The target is a Streptomyces killer toxin-like beta/gamma crystallin domain-containing protein from Actinomycetes.

Target sequence: MVLSALTTLAAAASLTVATTPQASAITQVTCGVRDDFALVYGHRLSDGDVDASYCWANAGETTWSGGYGLGWMHQLSSGNNVVQWHGDGRWQPDTPIAKWTIYSFPSFPGGVRIDGIKIY

Starting antibody Fv, with VH and VL each numbered sequentially: VH: QVQLQQSGPRLVRPSQTLSLTCAISGDSISTIKDIKNWIRQSPSRGLEWLGYTAYQDRLYNDYAVSVKSRITVNPDTSRNQFTLQLNSVTPEDTALYYCARRDFFNPKDYWGQGTLVTVSS VL: QSALTQPASVSGSPGQSITISCTGTSSDIGDHDVVSWYQQHPDKAPKVLLYYVSNRASGVSSRFSGSKSGNTASLTISGLQAEDQADYHCSSSEGNGKLVFGGGTKLTVL

Folding the sequences together gives this model.
């Protein structure tokens, strides 16, 4: 056995299944004036004093680390996508958010935690 | 309370330039995906979108094909205003002109009171 | 000329439900869910009722609902009231901020 993460190195190369050959991967894109991207309005984990829009296109999932980027979400628009977000250690909601749906979190004026987005 | 207040002439002669201003005032409002539009309404054409100005990561502008050669929409962020210029007007440009803001996450449109512009000799 | 087709008029009695259609092309409506509905009373600016086909704007009664099938979007007003008498406009976008409007529908409450 392996200790072997080596099989998992090959399996980690197989886990590049997320890079499934020839398919477009989930990509962060400039929001612009388009409304069909998956869009999160929120702010960084650090001081959180600058709210901004963050957009993604194409199916897949991506997560990010710590206060360098988006950490708190105030609103989400699914656009032409079925989405989940990752926060507090889980992908949510249990039933993915349908296309053309806007989520807001009025009970959480500082936002809810986010460190990933998944587009189906 | 957010309000859009329009100003500009109500009579313009053919071949002149129509210029309208839309001033935004009121409480704090969301600017995310905030698109500032000019729309006109006439009995023969109904509601007709003319163009927008929007600032996100940079300035975006676009215009309806029917007026693209003659129209400019400009922001003036220091005065919280935006303007319409429509060059070389004809009587077919006679209409009730509206400015409007579309707030993406709080889906209320904010519309000006309307300005009836007559293009006539 | 309008790119979206609406009936010129519809009518109904108080308490009934009515439906107003808005038909475009696949590029206007069929392939996109960026459809809005506006109510306009005489001498007033249009007021948004629905956006993204079926989402109600803030403060809009649940009597107003929307749907889409193929290239046709529909506005349904249930429990018709006298104050619903107005013009109704649909609009669509290809998701790039540009708008196209329907010709408008006059609703008469009998």
């Amino acid at each position: 056995m392996v200790l072997s993460a080596l099989t998992t190195l090959a399996a980690a190369a197989s886990l590049t299944v997320a890079t499934t050959p020839q398919a477009s991967a989930i990509t962060q894109v400039t929001c612009g004036v388009r409304d069909d991207f998956a869009l999160v309005y929120g702010h960084r984990l650090s001081d959180g004093d600058v709210d901004a829009s963050y957009c993604w296109a194409n199916a897949g999932e991506t997560t990010w680390s710590g206060g360098y980027g988006l950490g708190w979400m105030h609103q989400l628009s699914s656009g032409n996508n079925v989405v989940q977000w990752h926060g507090d250690g889980r992908w949510q909601p249990d039933t993915p958010i349908a296309k053309w749906t806007i989520y807001s979190f009025p009970s959480f004026p500082g936002g809810v935690r986010i460190d990933g987005i998944k587009i189906y | 309370q957010v309000q859009l207040q329009q100003s500009g002439p109500r009579l313009v002669r053919p071949s002149q330039t129509l210029s309208l201003t839309c001033a935004i005032s009121g409480d704090s409002i969301s600017t995310i995906k905030d698109i500032k539009n000019w729309i006109r309404q006439s009995p023969s054409r109904g509601l007709e979108w003319l163009g927008y100005t929007a600032y996100q990561d940079r300035l975006y502008n676009d215009y309806a094909v029917s007026v693209k050669s003659r129209i400019t929409v400009n922001p003036d962020t220091s005065r919280n205003q935006f303007t319409l210029q429509l060059n070389s007007v004809t009587p077919e440009d006679t209409a009730l002109y509206y400015c409007a803001r579309r707030d993406f996450f709080n889906p209320k449109d904010y519309w000006g009171q309307g300005t009836l512009v007559t293009v006539s000799s | 000329q309008s790119a979206l087709t609406q009936p010129a008029s519809v009518s109904g009695s108080p308490g009934q439900s009515i439906t107003i259609s808005c038909t475009g092309t696949s590029s206007d409506i069929g392939d996109h869910d960026v459809v809005s509905w506006y109510q306009q009373h005489p001498d007033k600016a249009p007021k948004v009722l629905l956006y993204y086909v079926s989402n109600r704007a803030s403060g809009v009664s649940s009597r107003f609902s929307g749907s889409k099938s193929g290239n046709t979007a529909s506005l349904t007003i249930s429990g018709l009231q006298a104050e619903d008498q107005a013009d109704y406009h649909c609009s669509s976008s290809e998701g790039n901020g540009k708008l196209v409007f329907g010709g408008g529908t006059k609703l008469t409450v009998l």

All structures and binding effects described here are computed predictions rather than measurements.

The first mutant, VH N106D, leaves predicted affinity about the same. In CDR-H3, N106 only grazes target Q75, and the aspartate makes no lasting contact. The position seems peripheral enough to tolerate a negative charge, and the parent sequence stays as it is.

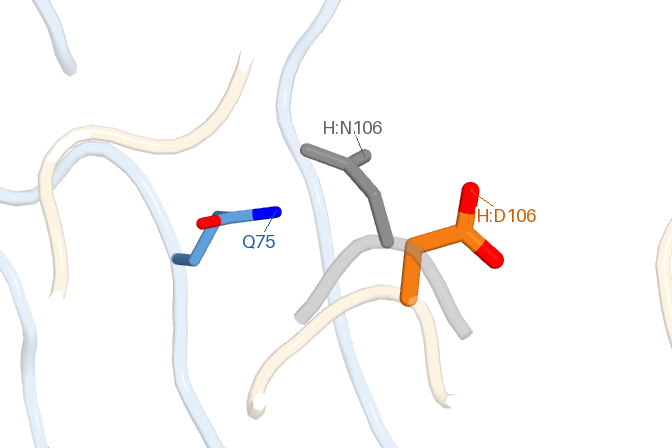
VH N106D beside target Q75, with the old side chain in gray, the new one in orange and target residues in blue. Only one of the repeated predictions is pictured each time, with dashes for its possible hydrogen bonds; the description keeps to bonds found in a majority of the models.

With VL Y52N in place, the antibody is expected to bind less well. This CDR-L2 tyrosine lies against target W100, whereas the asparagine mutant cannot be placed reliably. A small amide probably cannot replace the broad surface that a ring offers to tryptophan.

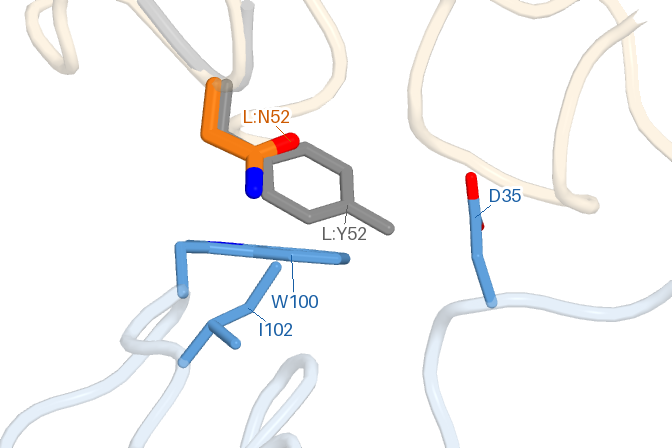
VL Y52N, overlaid on the parent pose, with target D35, W100 and I102.

According to the model, VL N55I probably impairs recognition of the target. N55, also in CDR-L2, hydrogen-bonds to the backbone of target W100. The mutant's pose is uncertain, but an isoleucine side chain cannot make that bond, which may account for the loss.

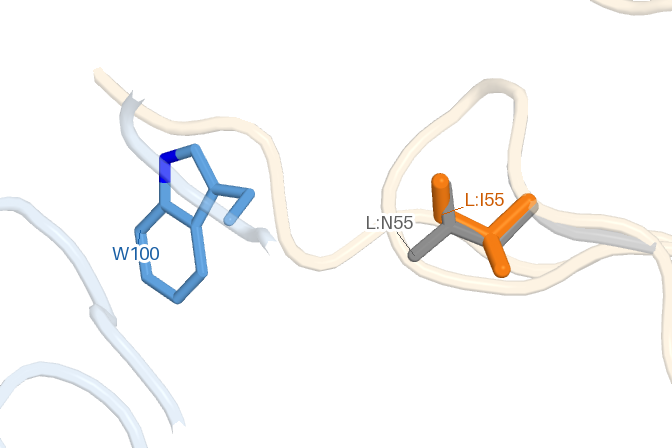
VL N55I, overlaid on the parent pose, with target W100.

The VH Y60T substitution reduces predicted affinity. Y60 in CDR-H2 rests on the target loop at G32 and V33, and with threonine the model finds no dependable binding arrangement. Glycine leaves the backbone open to a flat ring, and threonine is likely too short to cover it.

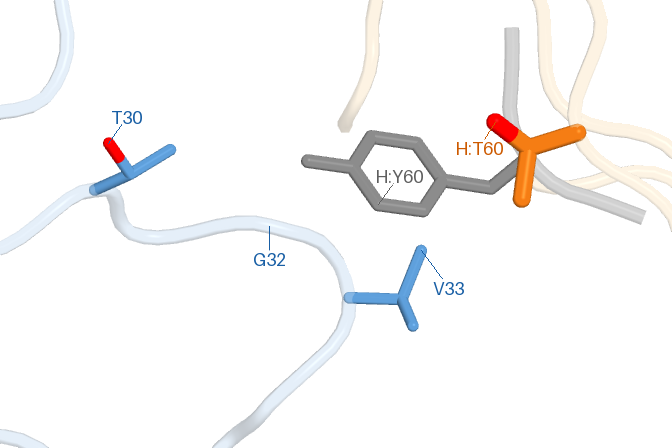
VH Y60T, overlaid on the parent pose, with target T30, G32 and V33.

The VL Y51L mutant is modelled as a weaker binder than the parent sequence. Although Y51 is a framework residue, it touches target I102. Leucine leaves the pose in doubt, suggesting that hydrophobicity alone does not substitute for the shape and reach of tyrosine. The parent sequence is still the starting one.

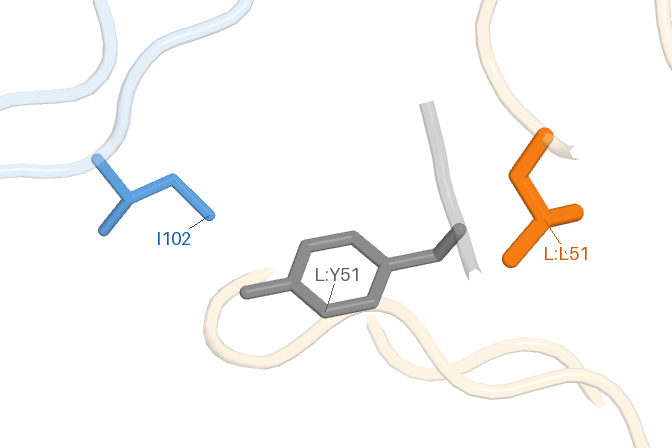
VL Y51L beside target I102.

VH Q56W appears beneficial to predicted binding. The CDR-H2 glutamine only brushes target G32, while tryptophan hydrogen-bonds to the G32 backbone and lies against both G32 and V33. An indole plausibly suits this loop because it combines a flat face with a hydrogen-bond donor. Elsewhere, VH F104 gains contact with target L39, and VL Y52 forms a hydrogen bond to target D35. This mutant becomes the parent sequence.

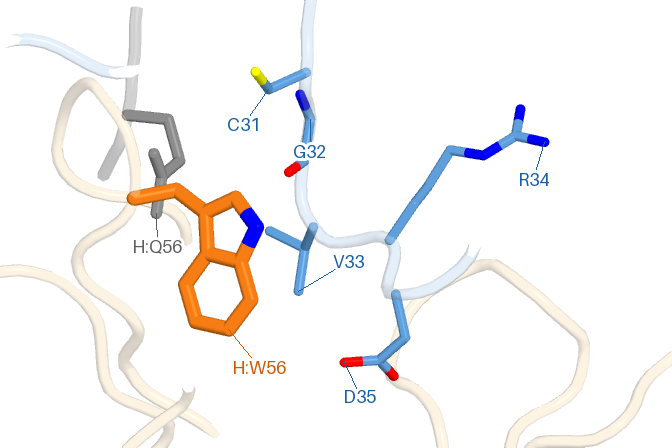
VH Q56W with the target loop from C31 to D35.

On this new background, VL Y52N severely compromises predicted affinity. The tyrosine now hydrogen-bonds to target D35 and sits against D35 and W100, while asparagine again yields no trustworthy pose. The larger penalty may reflect the extra work the tyrosine does here, and the mutation is not kept.

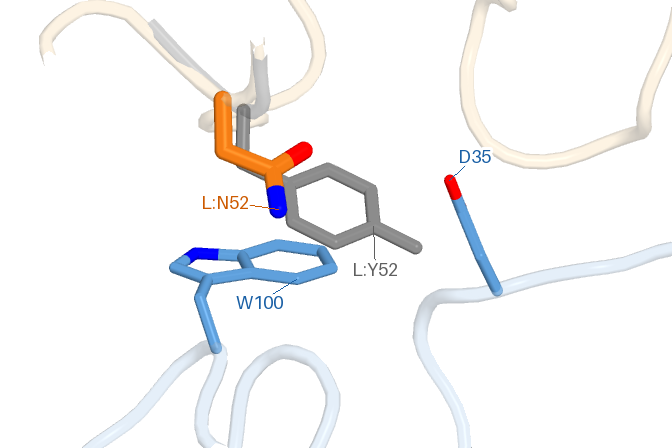
VL Y52N with target D35 and W100.

With VH R58F/VL N96I in place, the antibody is expected to bind far worse. In CDR-H2, R58 has no stable target contact, and phenylalanine only skims target T30. In CDR-L3, a glancing contact between N96 and target V33 gives way to isoleucine against target R34. Meanwhile, VH K33 leaves target L39 and hydrogen-bonds to target S53. These contacts do not explain so large a drop, and neither mutation can be blamed alone. Both are dropped.

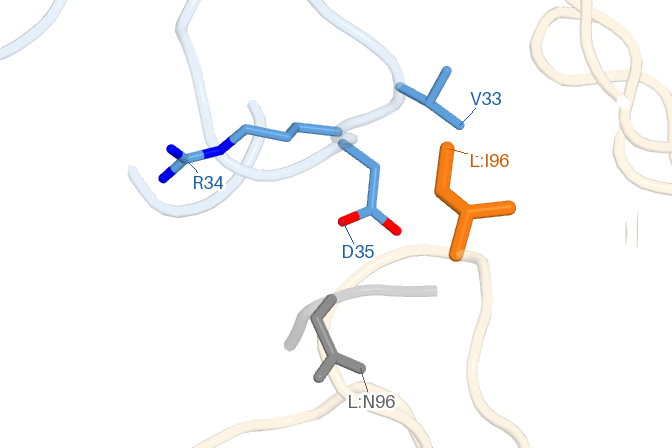
VL N96I with target V33, R34 and D35, the parent overlaid on the mutant pose.

By the model's estimate, VL G95H probably leaves recognition intact. The CDR-L3 glycine scarcely reaches target V33 and R34, whereas histidine settles against R34. VH I35 and A54 also gain contact with target V33. Added contact does not always improve a prediction, and the parent sequence keeps its glycine.

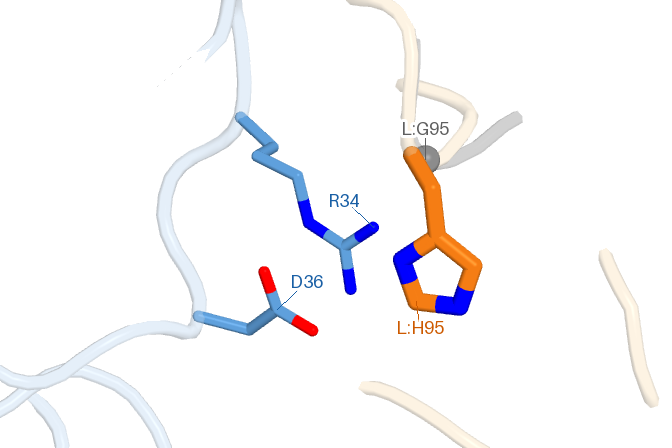
VL G95H with target R34 and D36.

The VH K33V substitution greatly enhances predicted affinity. In CDR-H1, lysine leans on target L39, while valine meets Y41 on the same target strand. VH A54 gains contact with target V33, and VH W56 with target D35 and L39. A compact nonpolar side chain may fit this hydrophobic patch better than a long charged one, and may leave room for CDR-H2 to settle. The mutation joins VH Q56W in the parent sequence.

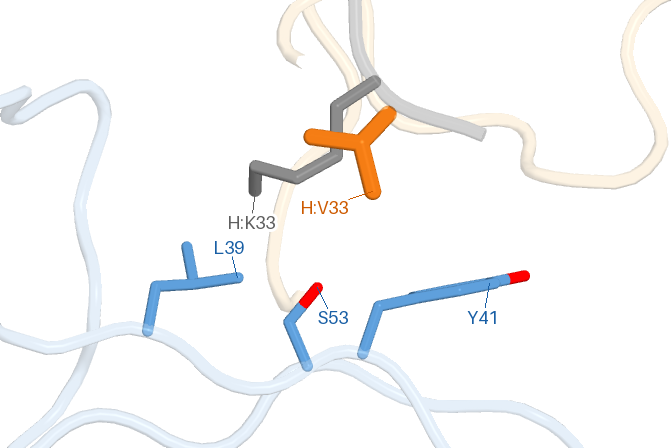
VH K33V with target L39, Y41 and S53.

The VH R102K/F104L mutant is predicted to bind much like the parent sequence. Both positions are in CDR-H3. Lysine preserves the salt bridge that arginine makes with target D35, and leucine retains phenylalanine's contacts with target L39 and S77 but not D35. VH W56 gains target G32 and VH F105 gains target S77, while VH P107 loses target I102. Conserving charge at one site and hydrophobicity at the other may be enough, though opposing effects could also cancel. The pair is not carried forward.

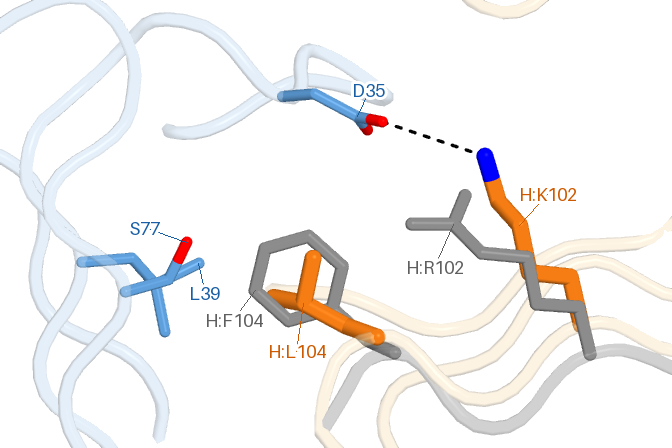
VH R102K/F104L with target D35, L39 and S77.

VH F104L/VL Y52W appears to benefit modelled binding. Of the phenylalanine's contacts with target D35, L39 and S77, leucine keeps only L39. The VL tryptophan preserves tyrosine's hydrogen bond to target D35 and its packing against D35 and W100, and extends to target I102. Again, VH W56 picks up target G32 and VH F105 target S77.

The larger ring is a tempting explanation, since the earlier pair containing VH F104L is neutral. However, neither mutation is tested alone, so the credit belongs to the pair. Both enter the parent sequence.

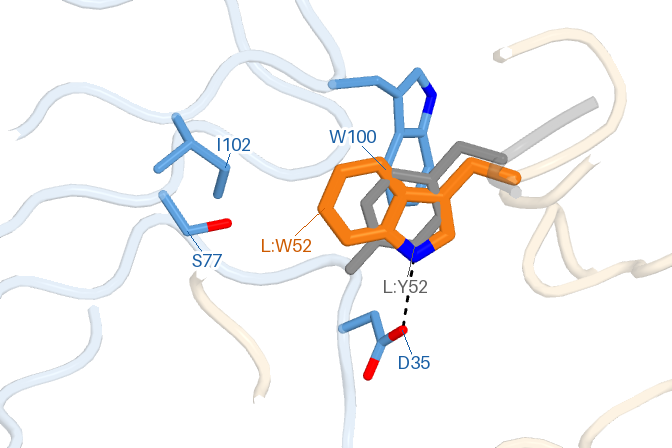
VL Y52W with target D35, S77, W100 and I102.

For VL D33M, predicted affinity falls sharply. The CDR-L1 aspartate lies against target W100, which methionine hardly reaches, and the antibody shifts on the target. VH S30, I32 and V33 find new contacts, but VH Y52, A54 and W56 all lose their hold on target V33. The short polar side chain may help set the orientation of the whole Fv, and the parent sequence retains it.

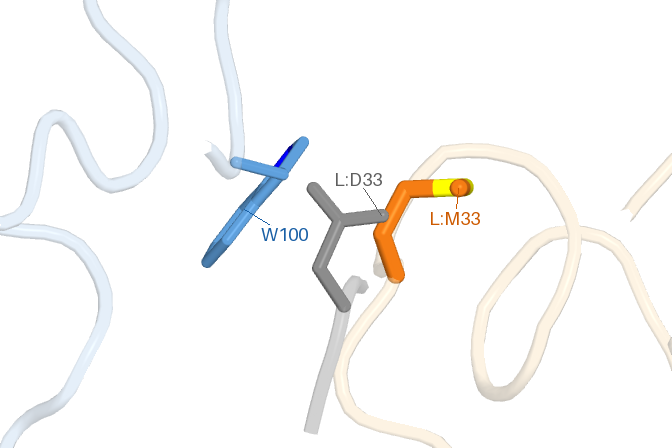
VL D33M with target W100, the parent overlaid on the mutant pose.

With VH L104H in place, binding is expected to be much weaker. Leucine contacts target L39, and histidine touches both L39 and D35, but the pose moves. VH I32 and I35 gain contacts, while VH A54 and W56 lose target V33 and W56 loses its backbone hydrogen bond to target S53. Since both phenylalanine and leucine are accommodated here, histidine's polarity is a likelier cause than its size. Leucine stays.

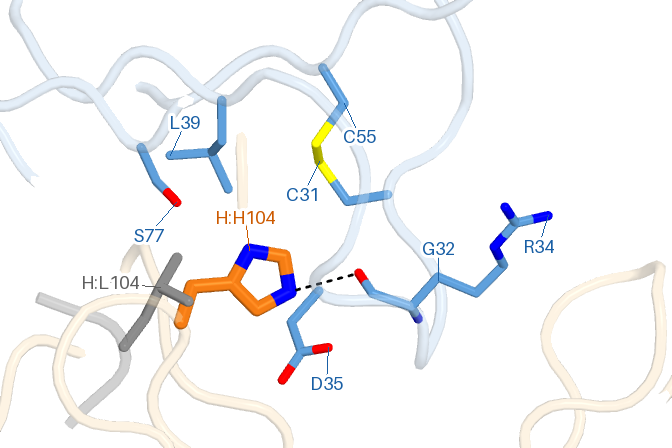
VH L104H with nearby target residues, including D35, L39 and S77.

The best design overall carries VH K33V/Q56W/F104L and VL Y52W. It is predicted to bind far better than the starting antibody, and its interface is modelled with confidence.

Final sequence: VH: QVQLQQSGPRLVRPSQTLSLTCAISGDSISTIVDIKNWIRQSPSRGLEWLGYTAYWDRLYNDYAVSVKSRITVNPDTSRNQFTLQLNSVTPEDTALYYCARRDLFNPKDYWGQGTLVTVSS VL: QSALTQPASVSGSPGQSITISCTGTSSDIGDHDVVSWYQQHPDKAPKVLLYWVSNRASGVSSRFSGSKSGNTASLTISGLQAEDQADYHCSSSEGNGKLVFGGGTKLTVL

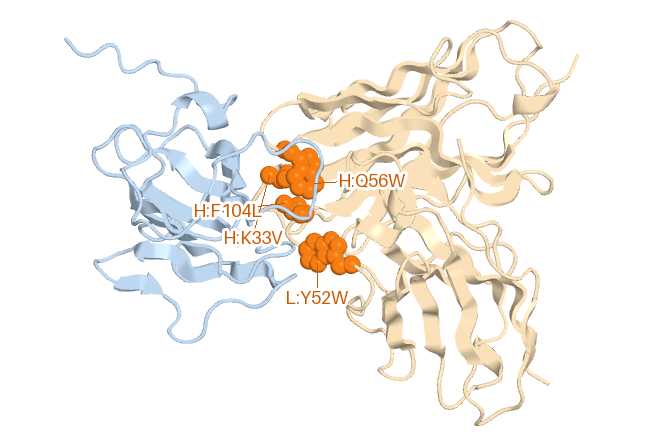
The final complex, with the target in pale blue, the antibody in pale orange and side chains that differ from the start as orange spheres.

The predictions favor a binder that covers three neighboring parts of this target. On the target loop from C31 to D35, they favor aromatic side chains that can also donate hydrogen bonds, as at VH W56 and Y60. Target D35 pairs with a positive charge at VH 102, where arginine and lysine both form the salt bridge.

Over the target strands around L39 and Y41, they favor nonpolar residues: a compact valine at VH 33, leucine or phenylalanine at VH 104, and the broadly contacting VH F105, which is never varied. Around target W100 and I102, they favor tyrosine at VL 51, a large aromatic at VL 52, a hydrogen-bonding asparagine at VL 55 and aspartate at VL 33.

They argue against trading the contacting tyrosines for smaller side chains, placing lysine at VH 33 or histidine at VH 104, making VL 33 or 55 hydrophobic, and combining VH R58F with VL N96I. New contacts appear to be a poor trade when they come with a shift that pulls CDR-H2 off target V33.